# Reading a minibinder interface on an anti-anti-sigma factor

The target was an anti-anti-sigma factor from Actinomycetes, a member of a family that helps regulate bacterial transcription. Its binding site ran along an exposed β-strand edge, with a helix on one side and a sheet face bordered by acidic residues on the other.

Target sequence: MPDRLEPIPSPCVCSESWHDTTVVVSCAGAIDMVTAPTLQQVIAAALKKQPTAVIVDLTDTELLASYGMSVLVETHQQLIPEVPLVVVADGPITRRPLELVGLADVLTIRPNLGAAFDELQTTTD

Starting binder, 75 residues: SEPKYHVVYFERDEKTGELEFVEKWMTKEEMEEFMESLRERLEKNPGDEDLKRLVELVDREYERMKAIYELSRNN

The binder's first strand paired with the target's edge, its second strand lay alongside the first, and its second helix crossed the target's sheet. All structures and binding effects here were computed, not measured. Each round tested a variant against the working design, meaning the best one so far.

## The helix across the sheet and the second strand

Round 1 tried L57Q, which was predicted to reduce binding. On the binder's second helix, L57 had rested against target P11, A28 and G29, a small nonpolar patch. The variant could not be placed reliably, but a polar amide probably made a poor partner for that surface.

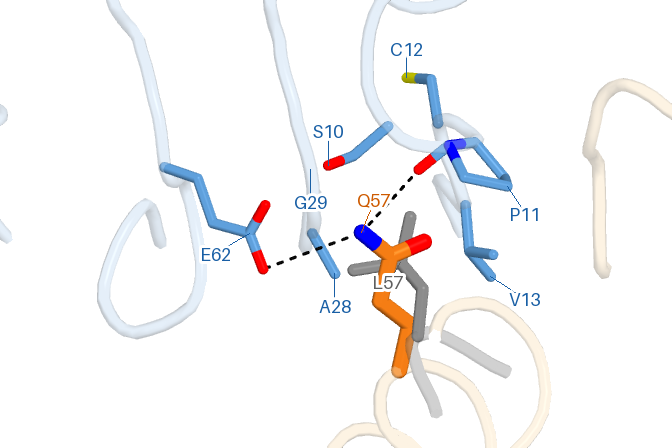
L57Q near target P11, A28 and G29, with the old side chain gray, the new one orange and target residues blue. In every panel, a dashed line is a polar contact in that particular model; some don't hold up in repeat predictions, and the text doesn't count them.

In round 2, the R64T variant's affinity was estimated to be lower than the working design's. Further along the helix, R64 had formed a salt bridge with target D57 and a hydrogen bond with target T59. No dependable complex emerged, though short, neutral threonine could not have kept the salt bridge.

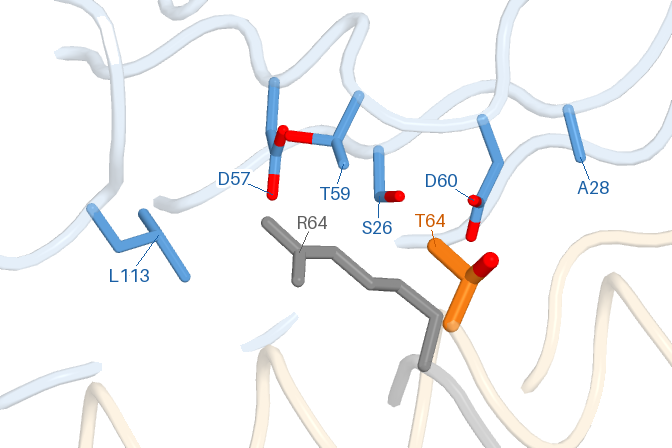
R64T laid onto the earlier design's pose, near target D57, T59 and D60.

Round 3 set L54Q and S72R against the working design: weaker, by prediction. On the same helix, L54 had touched target P11, while S72 had met target H19 through packing and a backbone hydrogen bond. Lost nonpolar contact or crowding by arginine could have been responsible, but the variant's placement was uncertain and neither substitution was tested alone.

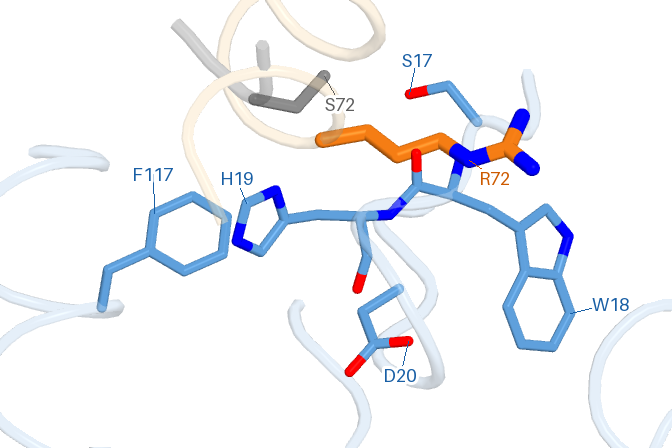
S72R laid onto the earlier design's pose, near target H19 and D20.

Round 4's G17I lowered predicted binding. This second-strand glycine had made no lasting contact with the target, and the variant had no trustworthy pose, so contacts did not explain the result. Isoleucine may have strained a backbone shape that glycine allowed.

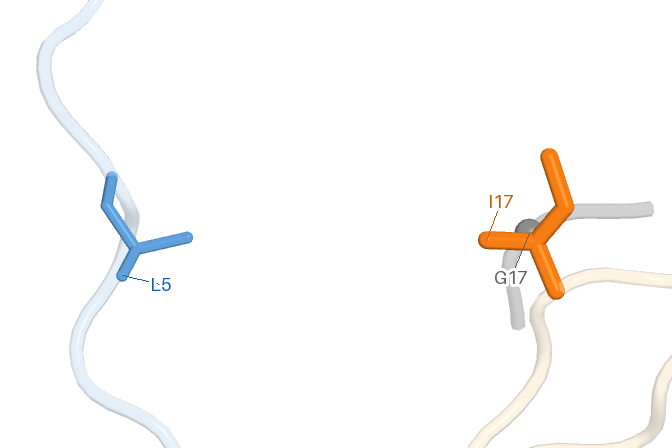
G17I, shown with target L5.

In round 5, L57H gave an estimated affinity below the working design's. Its position on the target was unresolved, but histidine, like glutamine, would have brought polar atoms to target P11, A28 and G29. Both results suggested that this patch preferred an aliphatic side chain. The starting sequence remained the working design.

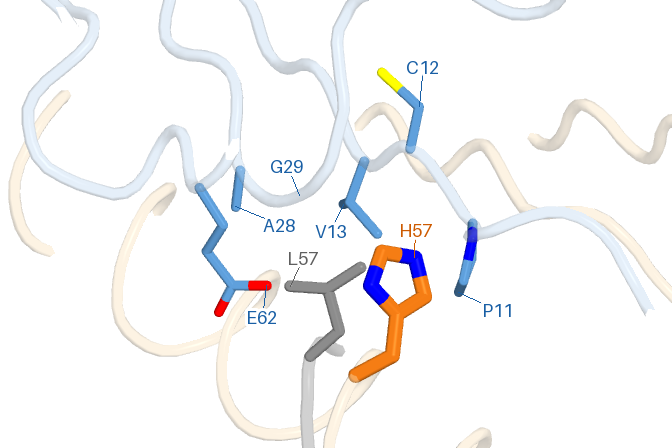
L57H laid onto the earlier design's pose, near target P11, A28 and G29.

## The strands beside the target's helix

Round 6 compared E23D with the working design: far stronger in the prediction, and carried forward. On the second strand, E23 had only grazed target Q41, whereas the shorter aspartate hydrogen-bonded to it.

The binder also shifted. Its H6 changed backbone partners from target C14 to E16, while its K4 and Y5 lost their contacts with target E16 and S15, respectively. Since the charge was unchanged, the gain plausibly came from geometry, perhaps as much from the new strand alignment as from the added hydrogen bond.

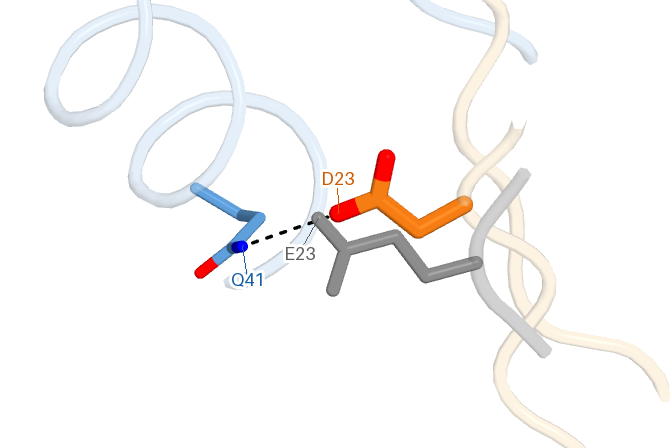
E23D beside target Q41, with the old binder laid onto the new pose.

In round 7, F10I improved predicted binding and was kept. Both side chains at this first-strand position only brushed the target around V34 and T38. Elsewhere, binder F21 settled against target P37 and T38, and binder L71 left target H19. Removing one aromatic ring may have made room for the other.

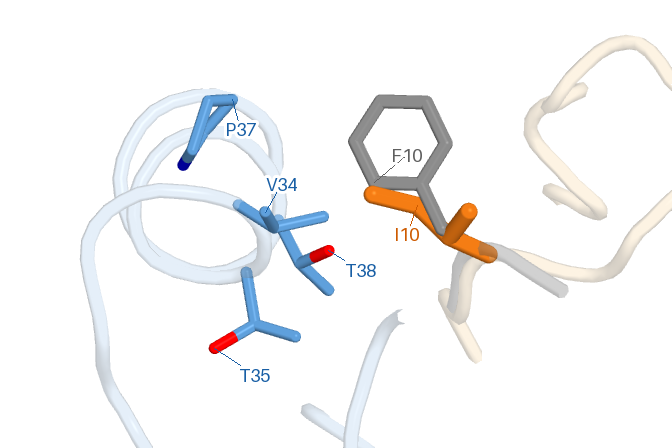
F10I near target V34, T35, P37 and T38.

## Both sides of the target's edge strand

Round 8 combined M65I and Y69S on the binder's helix, and estimated affinity fell far below the working design's. Isoleucine preserved methionine's contacts with target S15 and S17, but serine lost tyrosine's hold on target S17 and W18. Binder H6 also lost its bonds to target E16. The missing ring was a plausible cause, though the pair could not be disentangled.

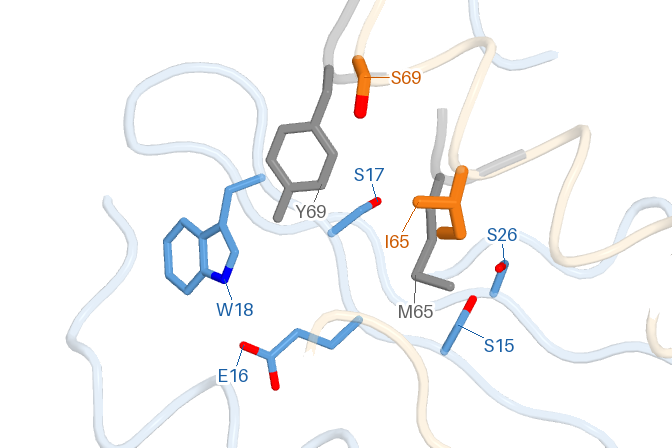
M65I and Y69S near target S15, S17 and W18.

Round 9 weighed E61H against the working design: weaker, as modelled. From the helix, E61 had hydrogen-bonded to target S15 and S26. Histidine still bonded to S15 but not S26, and binder H6 lost its backbone pairing with target E16. Glutamate's fit between the serines apparently outweighed its repulsion from nearby target D60.

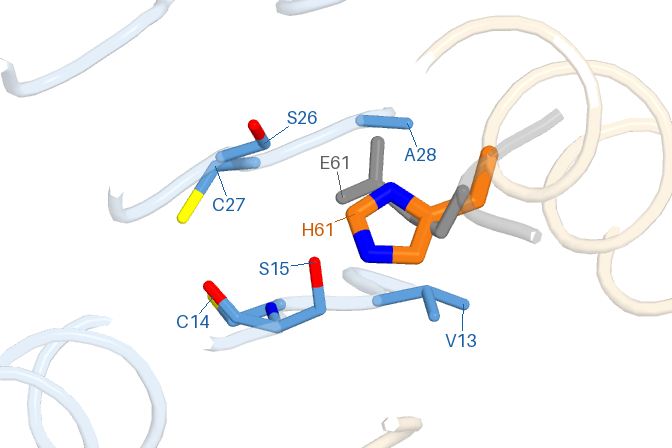
E61H near target V13, S15 and S26.

In round 10, V8I and F21I, one on each strand, together reduced predicted binding. Binder I8 kept valine's backbone bond to target C14 and added contact with target Q41. Binder I21 touched only Q41, whereas phenylalanine had also covered target P37 and T38. That lost coverage may have mattered, although neither substitution was isolated.

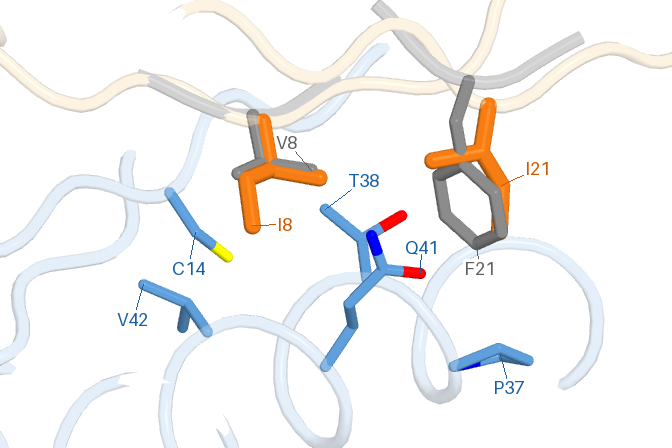
V8I and F21I near target C14, P37, T38 and Q41.

Round 11 paired I10L with W25E. Estimated affinity rose above the working design's, and both were carried forward. On the first strand, leucine sat against target V34 and T35, which isoleucine had only skimmed. On the second, tryptophan had leaned on target E16 and K49, and glutamate instead formed a salt bridge with K49, despite the like charge on E16. The closer packing, the charge pair or both could have helped.

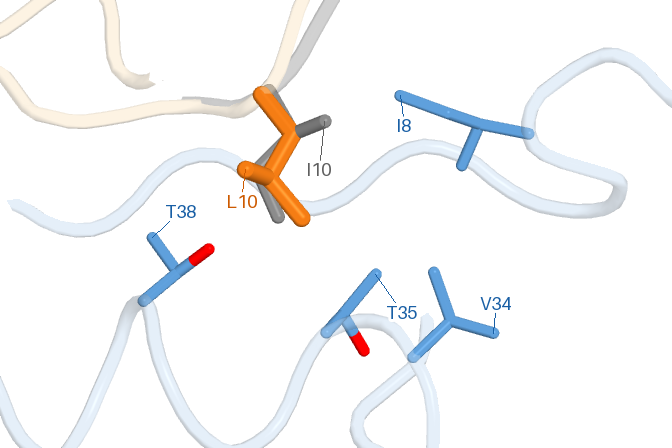
I10L near target V34 and T35.

## The first strand and the helix's contacts on the sheet

Round 12 matched R12G against the working design: about equivalent in predicted binding, so arginine stayed. Glycine gave up a hydrogen bond to the backbone of target E6, and binder N75 lost one to target H19. These peripheral bonds seemed to contribute little.

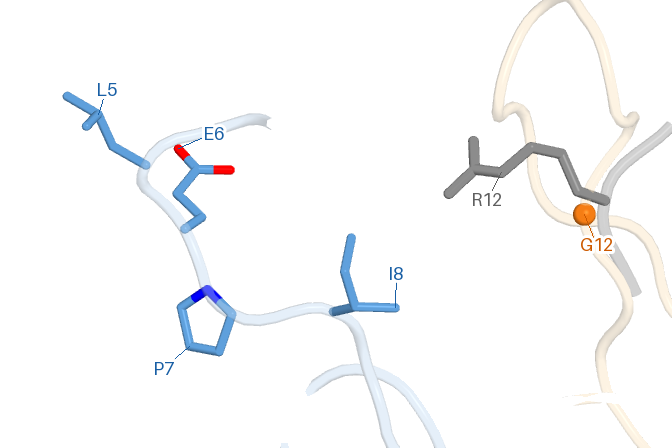
R12G near target E6, P7 and I8.

In round 13, R60K and M65N lowered predicted binding. Lysine retained arginine's salt bridge with target E62, while asparagine traded methionine's packing against target S15 for a hydrogen bond. Further along the helix, binder R64 lost its salt bridge with target D60, and binder Y69 stopped packing against target W18. The pair may have unsettled its neighbors, with each substitution's share unknown.

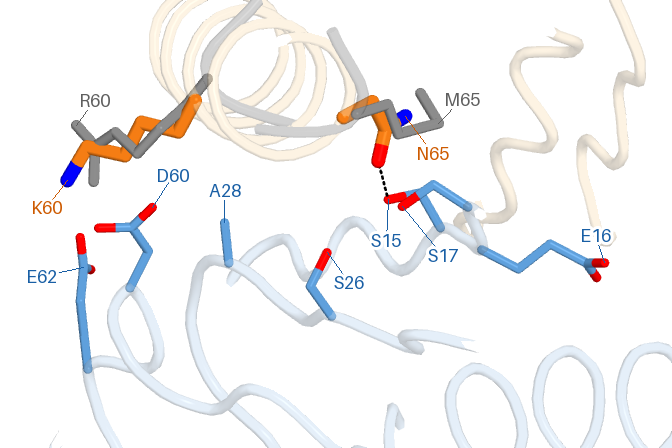
M65N and R60K near target S15, S17, D60 and E62.

Round 14's V7I variant had an estimated affinity close to the working design's and was not adopted. Either first-strand side chain made only glancing contact with target V13, C14 and S15, so the extra carbon presumably had little to do.

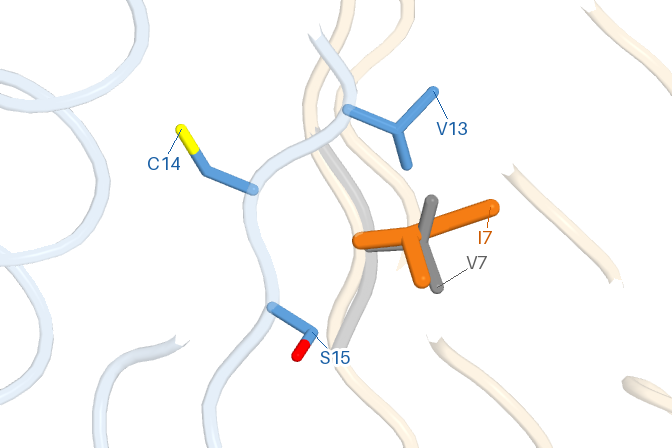
V7I near target V13, C14 and S15.

Round 15 put M65Y against the working design: far weaker, by prediction. Methionine had spanned target S15 and S17, but tyrosine touched only S17. Binder E61, I68 and Y69 also lost packing against target S15, W18 and S17, respectively. The rigid ring probably kept the helix from seating closely.

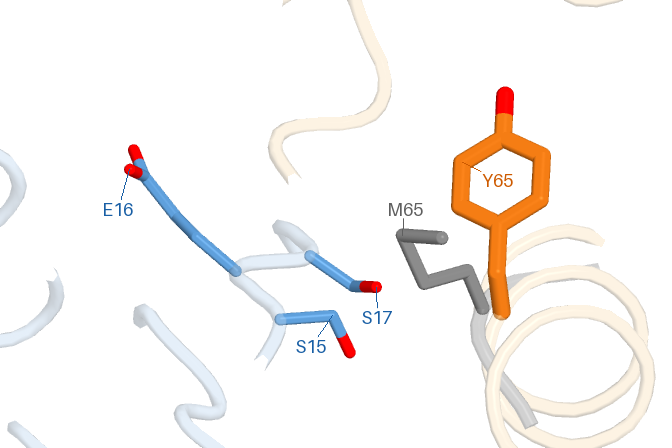
M65Y near target S15, E16 and S17.

In round 16, R64Y sharply reduced predicted binding. In the working design, binder R64 formed salt bridges with target D57 and D60. The variant yielded no reliable pose, but tyrosine and the earlier threonine both lacked a positive charge, suggesting that this acidic patch called for one.

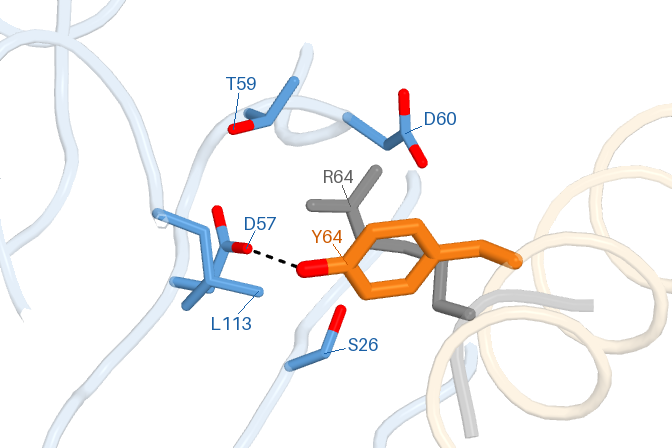
R64Y near target D57, T59 and D60.

Round 17 combined E25Q and E61Y, with an estimated affinity far below the working design's. The substitutions removed the charge that had paired with target K49 and put a bulky ring where glutamate had bonded to target S15 and S26. Either could have hurt, and the complex was too uncertain to reveal new contacts.

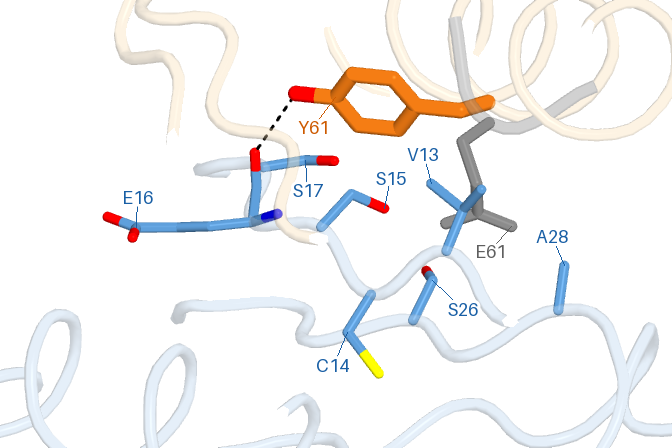
E61Y near target V13, S15 and S26.

## The whole interface

The best design overall: SEPKYHVVYLERDEKTGELEFVDKEMTKEEMEEFMESLRERLEKNPGDEDLKRLVELVDREYERMKAIYELSRNN

It differed from the start by F10L, E23D and W25E. Its interface was confidently modelled, and its predicted binding was far better.

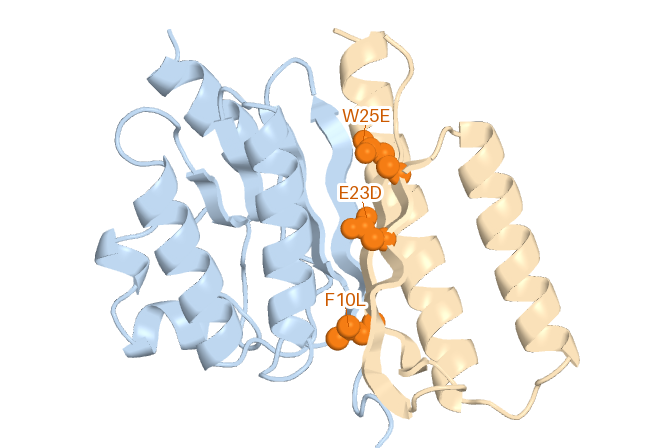
The whole final complex, with the target pale blue, the binder pale orange and side chains that differ from the start as orange spheres.

Along the target's edge, the predictions favored backbone pairing of binder H6 and V8 with target E16 and C14. Beside it, they favored an aliphatic residue at binder position 10 near target V34, an aromatic F21 over target P37 and T38, and a short hydrogen-bond acceptor, D23, facing target Q41. Binder E25 opposite target K49 also fit, though its benefit appeared only together with L10. Binder positions 7 and 12 tolerated the substitutions tried.

On the binder's helix, the predictions favored nonpolar L57 over target P11 and A28, E61 between target S15 and S26, and positively charged R64 beside target D57 and D60. Flexible M65 suited the surface at target S15 and S17, with less direct support for aromatic Y69 against target W18. The binder changes to avoid were polar side chains at 57, rings at 61 or 65, loss of charge at 64, and a branched replacement for G17.